Nanobody design against a DUF3467 domain-containing protein

The target is a DUF3467 domain-containing protein from a Chloroflexota bacterium: MEADPELITIVEGPPPEFRTVNDEWMYSLLDSARPFFISLCQVRSLKGQILMERCQRTWHAQRSIHLDFPTMSGLRKQLEIVAAKYEALPEGDLLNLWVRHQPQDIQDNMPRRADEDEA

The starting nanobody, numbered sequentially along its chain: DVQLVESGGGLVQPGGSLRLSCAASGRSISGFIMGWFRQAPGKAREFVVAIYSDGSTDDAVSLEGRFTISRDNAKNTVYLQINSLRPEDTAVYYCASRELFIPRLPLRPQNFDYWGQGTLVTVSS

The predicted pose of the binder on its target:
Amino acid sequence: MEADPELITIVEGPPPEFRTVNDEWMYSLLDSARPFFISLCQVRSLKGQILMERCQRTWHAQRSIHLDFPTMSGLRKQLEIVAAKYEALPEGDLLNLWVRHQPQDIQDNMPRRADEDEA
Amino acid sequence: DVQLVESGGGLVQPGGSLRLSCAASGRSISGFIMGWFRQAPGKAREFVVAIYSDGSTDDAVSLEGRFTISRDNAKNTVYLQINSLRPEDTAVYYCASRELFIPRLPLRPQNFDYWGQGTLVTVSS
Repeated sequence: MEADPELITIVEGPPPEFRTVNDEWMYSLLDSARPFFISLCQVRSLKGQILMERCQRTWHAQRSIHLDFPTMSGLRKQLEIVAAKYEALPEGDLLNLWVRHQPQDIQDNMPRRADEDEA
Repeated sequence: DVQLVESGGGLVQPGGSLRLSCAASGRSISGFIMGWFRQAPGKAREFVVAIYSDGSTDDAVSLEGRFTISRDNAKNTVYLQINSLRPEDTAVYYCASRELFIPRLPLRPQNFDYWGQGTLVTVSS
């Protein structure tokens, strides 16, 4: 079904922060002919496992799911989620969402610190 | 970390059935992709079947639906039901888990994070 994509919507709180990541699994997802980036967005939610399962159902149905979020300017954007991980942590549950984007798509939300990404 | 321990392997006759278990410890597997792989003598480890956290499954088409995976999150355990066993099913069967769901990344051995030690299934008369 090629209707509207499924959404995970960030409604409240500050605009999300993204961190560009560079792991080996990402190379199988990137088109070498185009400049694509993958960035990580971490979301605290009591419904994190339900959201994770929704991602899985959507992907199993061969449909895309997008993160719907506000930018720092207040405009909303949607970026395709290409990987997800749910973590049950002692300090609270964490939903990790990796989004695929072009360099210009998240300039307001994507501070890039190369030295922070290379330990 | 997750530790995985397979059990239930053994000698069976062709046409028989066998149920393997994979007990997980260390962490809950409820959010993981869980899978079964097998390695026959002299062959590469190959995908058999996987189950996602929502209960959906993927299986290797060549196995013609004879392999069914299930999970019991309350027992932190995954099962493999093998029916209509054939001599070519003789292999060491491995349980594996992948925490990160990446839909475009294939279900290949190098893409799974934690592995059990394997349990041997021998199919012969």

None of these binders has been made or tested, so all structures and binding effects are predictions.

Step 1. Problem: In the binder's CDR1, S30 has no steady contact and G31 grazes target Q56, while CDR3's L105 brushes target W25, S28 and L29. What does S30N+G31I+L105G do? Solution: Predicted binding is about unchanged, and the starting design remains the current lead. I31 rests on target Q49 and Y86, but N30 and G105 hardly engage, so gains and losses may cancel.

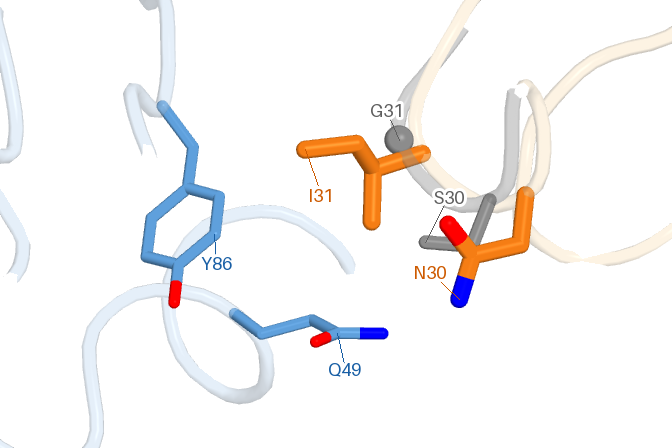
G31I and S30N near target Q49 and Y86, with old side chains gray, new ones orange and target residues blue. Each close-up shows one of several predicted models, with close polar atoms joined by dashes; a bond that most other predictions lack is treated as absent in the text.

Step 2. Problem: Binder L105 only skims target W25, S28 and L29. How does L105Y fare? Solution: It ranks higher and becomes the current lead. Y105 packs against target W25, perhaps reaching it better from this loop. Binder D54 also gains target E53, while I102 loses target A83 and R104 escapes the like charge of target R100.

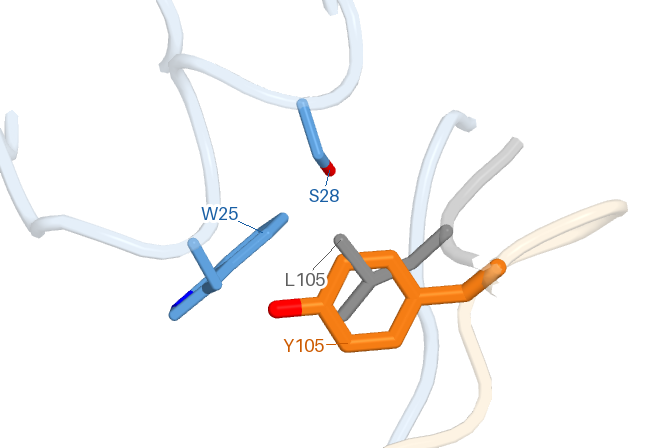
L105Y beside target W25 and S28.

Step 3. Problem: In CDR2, binder S53 hydrogen-bonds to target Q56. In CDR3, L100 lies against target W25 and W98, and I102 against W25. What follows from S53F+L100P+I102L? Solution: The variant falls far behind in the prediction and is dropped. It has no reliable pose. Phenylalanine cannot make serine's hydrogen bond and proline restricts the backbone, but no mutation can be singled out.

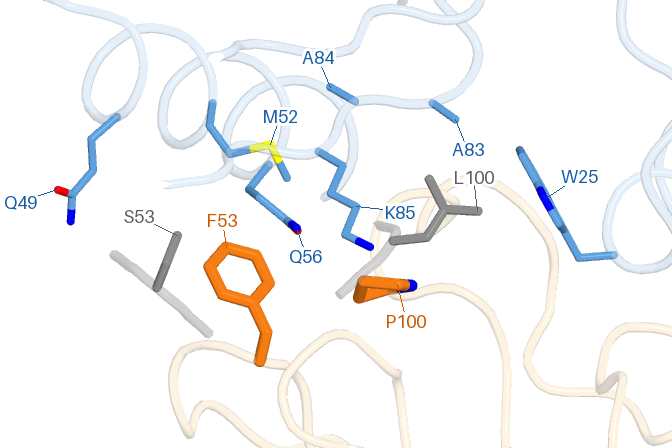
L100P and S53F with target W25, Q56 and A83 to K85.

Step 4. Problem: Binder F101 contacts target M52, Q56 and W59 and makes a backbone hydrogen bond with A84. What is the effect of F101V? Solution: Predicted binding is weaker, so F101 stays. The placement becomes uncertain, probably because valine is too short to cover the helix surface that the ring spans.

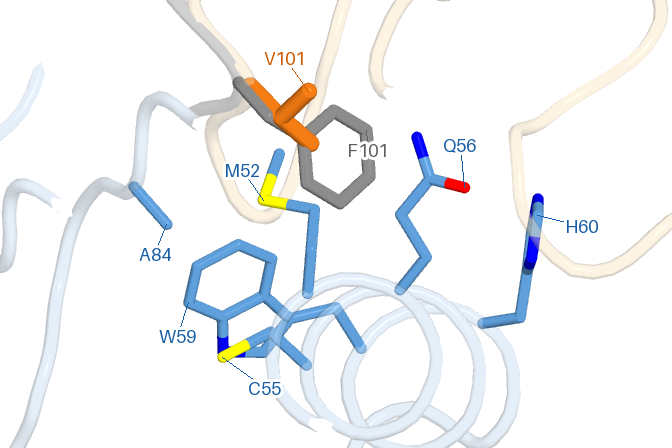
F101V among target M52, Q56, W59 and A84.

Step 5. Problem: Binder L100 sits against target W25 and W98. How does L100F compare? Solution: It ranks lower and is set aside. No dependable pose emerges. Both side chains are hydrophobic, so shape likely matters, with a rigid ring fitting these tryptophans less well than leucine.

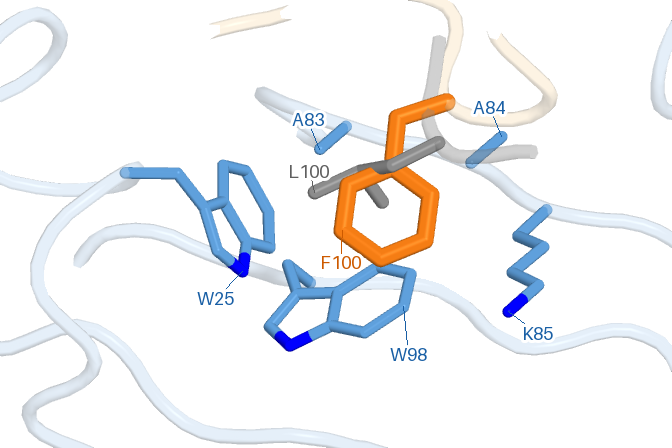
L100F near target W25, A83 and W98.

Step 6. Problem: Binder S30 lightly touches target Q49 and Y86. What happens with S30F? Solution: The mutation is predicted to be helpful and joins the current lead. F30 packs on both residues, suggesting that a larger nonpolar side chain buries surface that serine leaves open.

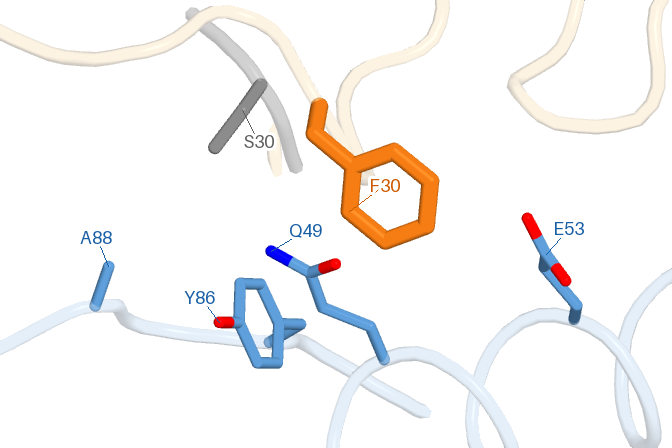
S30F beside target Q49 and Y86.

Step 7. Problem: Binder F30 now rests on target Q49 and Y86, and G31 grazes target M52. Where does F30L+G31A rank? Solution: It comes out ahead in the prediction, and both mutations are kept. The L30 backbone hydrogen-bonds to target Q49 while A31 takes over Y86, so the pair may share this patch more effectively. Nearby, binder Y52 gains target Q56 as F101 loses it, and D54 trades its backbone bond to Q56 for packing on target R57.

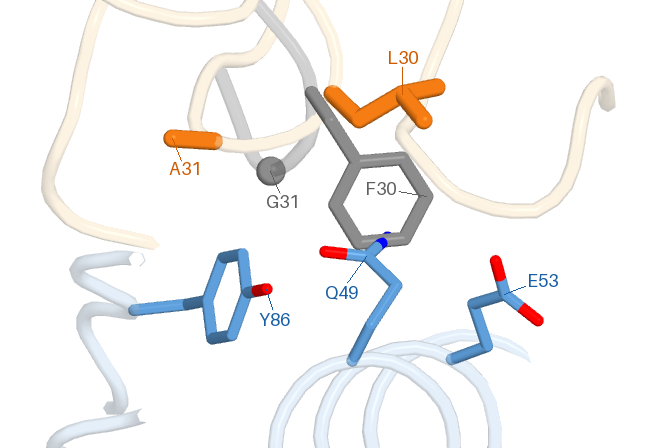
F30L and G31A with target Q49, E53 and Y86.

Step 8. Problem: Binder R27 in CDR1 hydrogen-bonds to the backbone of target Y86, D54 lies along target E53, Q56 and R57, and I102 meets target W25. What does R27K+D54T+I102L bring? Solution: Predicted binding is much weaker, and the current lead stands. The complex cannot be modelled with confidence. Lysine may not reproduce arginine's bond, and I102L also appears in step 3, but neither is isolated.

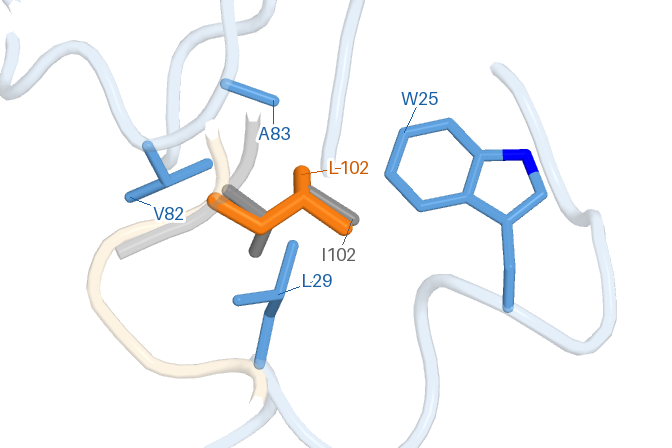
I102L near target W25, L29, V82 and A83.

Step 9. Problem: In the binder's CDR3, I102 contacts target W25, R104 has no steady partner, and Y105 covers target W25 and S28. How does I102S+R104H+Y105L perform? Solution: It ranks higher and is the new current lead. S102 hydrogen-bonds to the backbone of target V82 and packs on A83, H104 settles on target L29 and V82, and L105 keeps W25. Together they plausibly seat the loop better along the target's strand, although binder Y52 and S56 lose their hold on target H60.

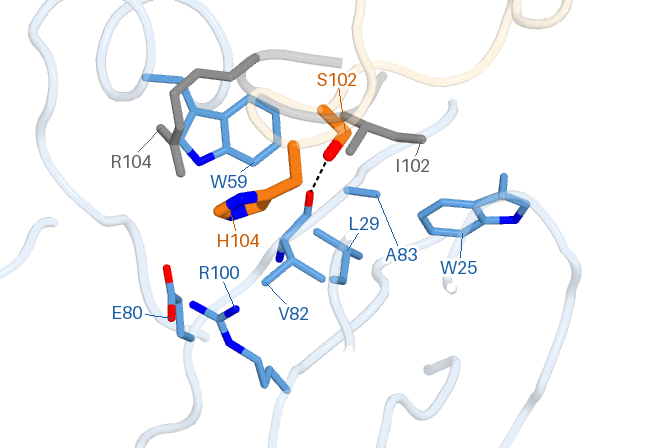
I102S and R104H with target L29, V82 and A83.

Step 10. Problem: Binder D54 packs along target E53, Q56 and R57. What does D54T do alone? Solution: It is predicted to be harmless but no better, so D54 is retained. T54 meets the same three residues. The negative charge seems dispensable, perhaps because this helix face carries both charges.

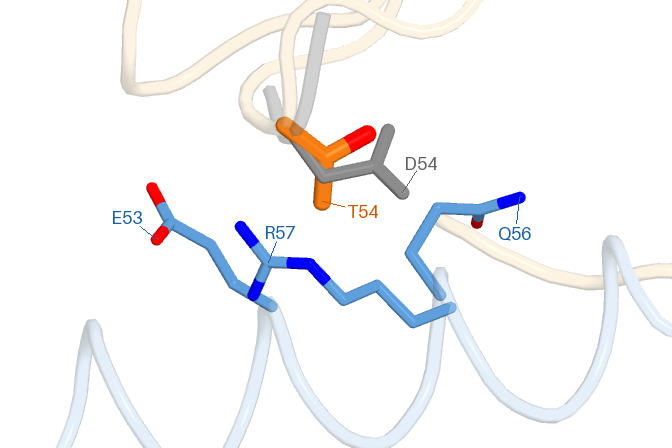
D54T against target E53, Q56 and R57.

Step 11. Problem: The binder's L30 backbone bonds to target Q49, E99 forms a salt bridge with target K85 near the like-charged E87, and P103 lies on target W59. What comes of L30Y+E99Q+P103Q? Solution: The variant ranks far lower and is discarded. Y30 packs on target Q49 and Y86 without the backbone bond, Q99 touches K85 without the salt bridge, and Q103 still meets W59. Those lost bonds, or the loss of proline's rigidity, could be responsible.

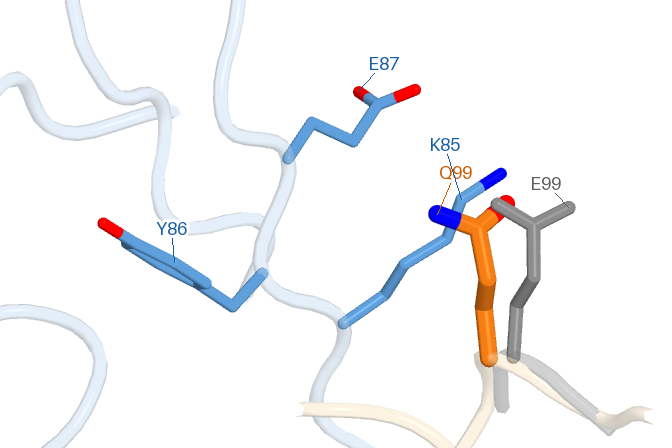
E99Q beside target K85, Y86 and E87.

Step 12. Problem: Binder Y52 rests on target Q56, S56 brushes target Q56 and H60, and F101 contacts target M52 while bonding to the A84 backbone. How does Y52E+S56T+F101W turn out? Solution: It lands far behind in the prediction and is not adopted. E52 hydrogen-bonds to target H60, T56 packs there too, and W101 keeps its partners while adding packing on target Q56 and A84. Binder L30 loses its bond to target Q49, but the contacts hardly explain so large a drop.

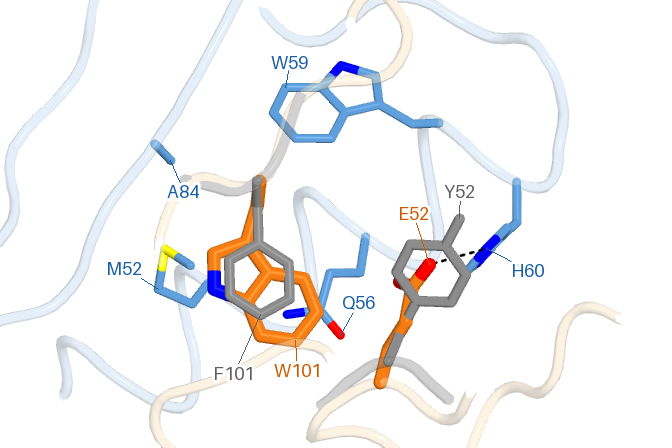
F101W and Y52E with target M52, Q56, H60 and A84.

Step 13. Problem: Binder L30 has its backbone bond to target Q49, S53 skims target Q49 and E53, and S56 skims target Q56 and H60. What is the result of L30S+S53Y+S56Q? Solution: Predicted binding is weaker, leaving the current lead in place. Y53 bonds to target Q49 and spreads along the helix, and binder Q56 bonds to target H60, but S30 scarcely reaches Q49. The new CDR2 contacts may not repay the loss in CDR1.

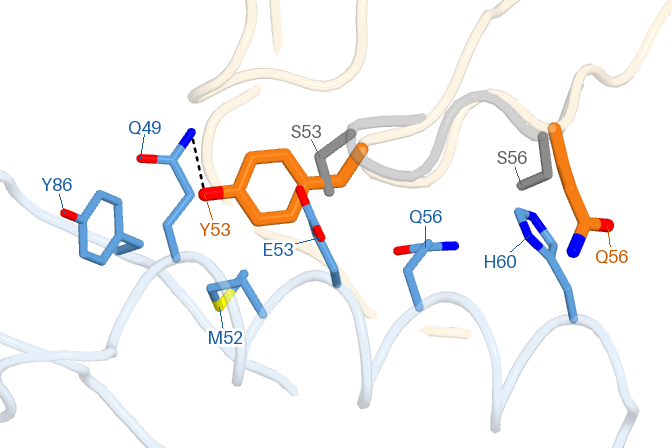
S53Y and S56Q along target Q49, M52, E53, Q56 and H60.

Step 14. Problem: Binder L100 nestles against target W25, A83 and W98, and H104 against target L29 and V82. What about L100W+H104V? Solution: The pair is predicted to be very harmful and is rejected. No trustworthy pose results. Crowding at position 100 would agree with step 5, though H104V may also contribute.

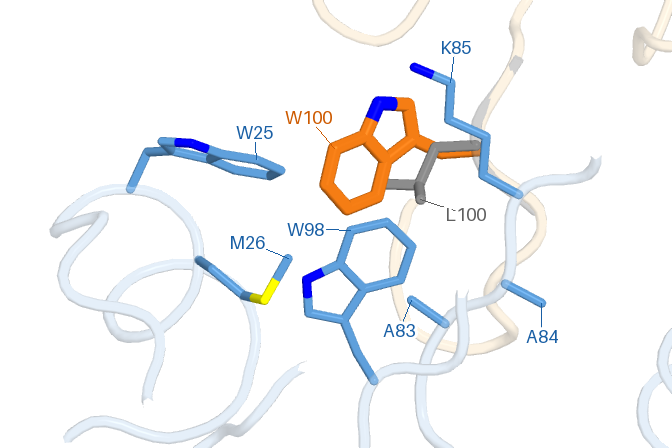
L100W among target W25, A83 and W98.

Step 15. Problem: Binder L105 packs against target W25. What does L105F do? Solution: It ranks far lower, so leucine stays. The binding pose is uncertain. Since tyrosine helps here in step 2, the tolerance for a ring may depend on the neighboring residues changed in step 9, but the contacts do not settle this.

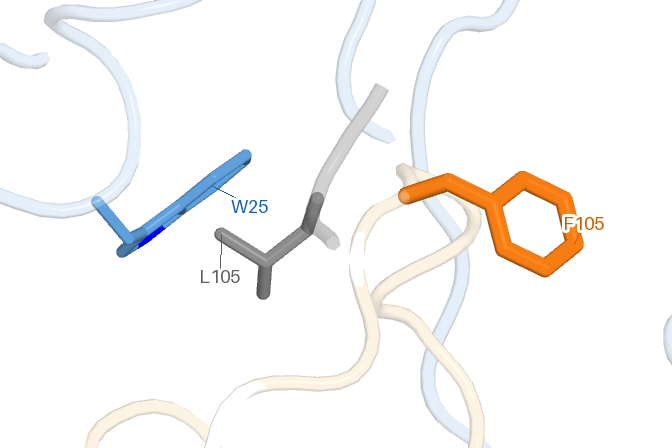
L105F beside target W25, with the variant laid onto the earlier design's pose.

Step 16. Problem: Binder L30 bonds through its backbone to target Q49, and Y52 leans on target Q56. How does L30Y+Y52Q compare? Solution: It comes out behind in the prediction and is not kept. Y30 only grazes target Q49, Y86 and A88, and Q52 only grazes target Q56 and H60. Binder S53 and D54 gain hydrogen bonds to target Q56, apparently too little to offset the loosened contacts.

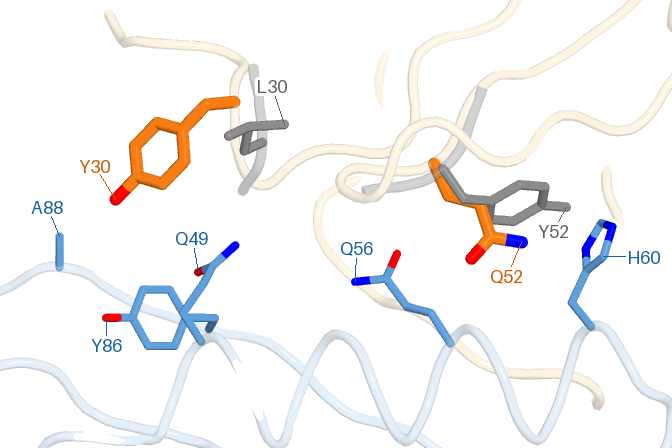
L30Y and Y52Q near target Q49, Q56, H60 and Y86.

The best design is the one from step 9, which carries S30L+G31A+I102S+R104H relative to the start: DVQLVESGGGLVQPGGSLRLSCAASGRSILAFIMGWFRQAPGKAREFVVAIYSDGSTDDAVSLEGRFTISRDNAKNTVYLQINSLRPEDTAVYYCASRELFSPHLPLRPQNFDYWGQGTLVTVSS

It ranks far above the starting nanobody, and its interface is predicted with moderate confidence.

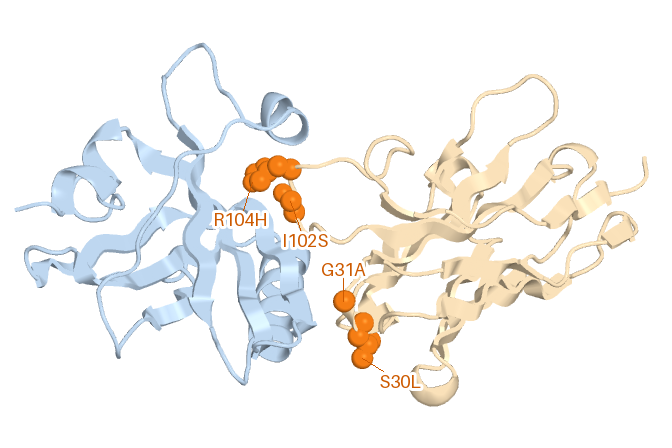
The final complex, with the target pale blue, the binder pale orange and side chains that differ from the start as orange spheres.

The predictions favor a binder whose CDR3 fits closely against the target's strand at V82 to K85 and the neighboring helices. They prefer leucine at binder position 100 against target W25 and W98, and phenylalanine at 101 against target M52, with a backbone bond to A84. The best loop also has an acidic E99 for target K85, a small hydrogen-bonding S102 for the V82 backbone, P103 on W59, H104 on L29 and V82, and L105 on W25, though only the last of these is varied alone.

Outside CDR3, the predictions favor nonpolar L30 and small A31 at target Q49 and Y86, with binder Y52 on target Q56 and either aspartate or threonine at 54. They discourage rings at 100, valine at 101 and phenylalanine at 105 in the final loop. Extra contacts are no guarantee of stronger predicted binding, since every variant of the final design that gains them but loses the L30 bond to target Q49 ranks lower.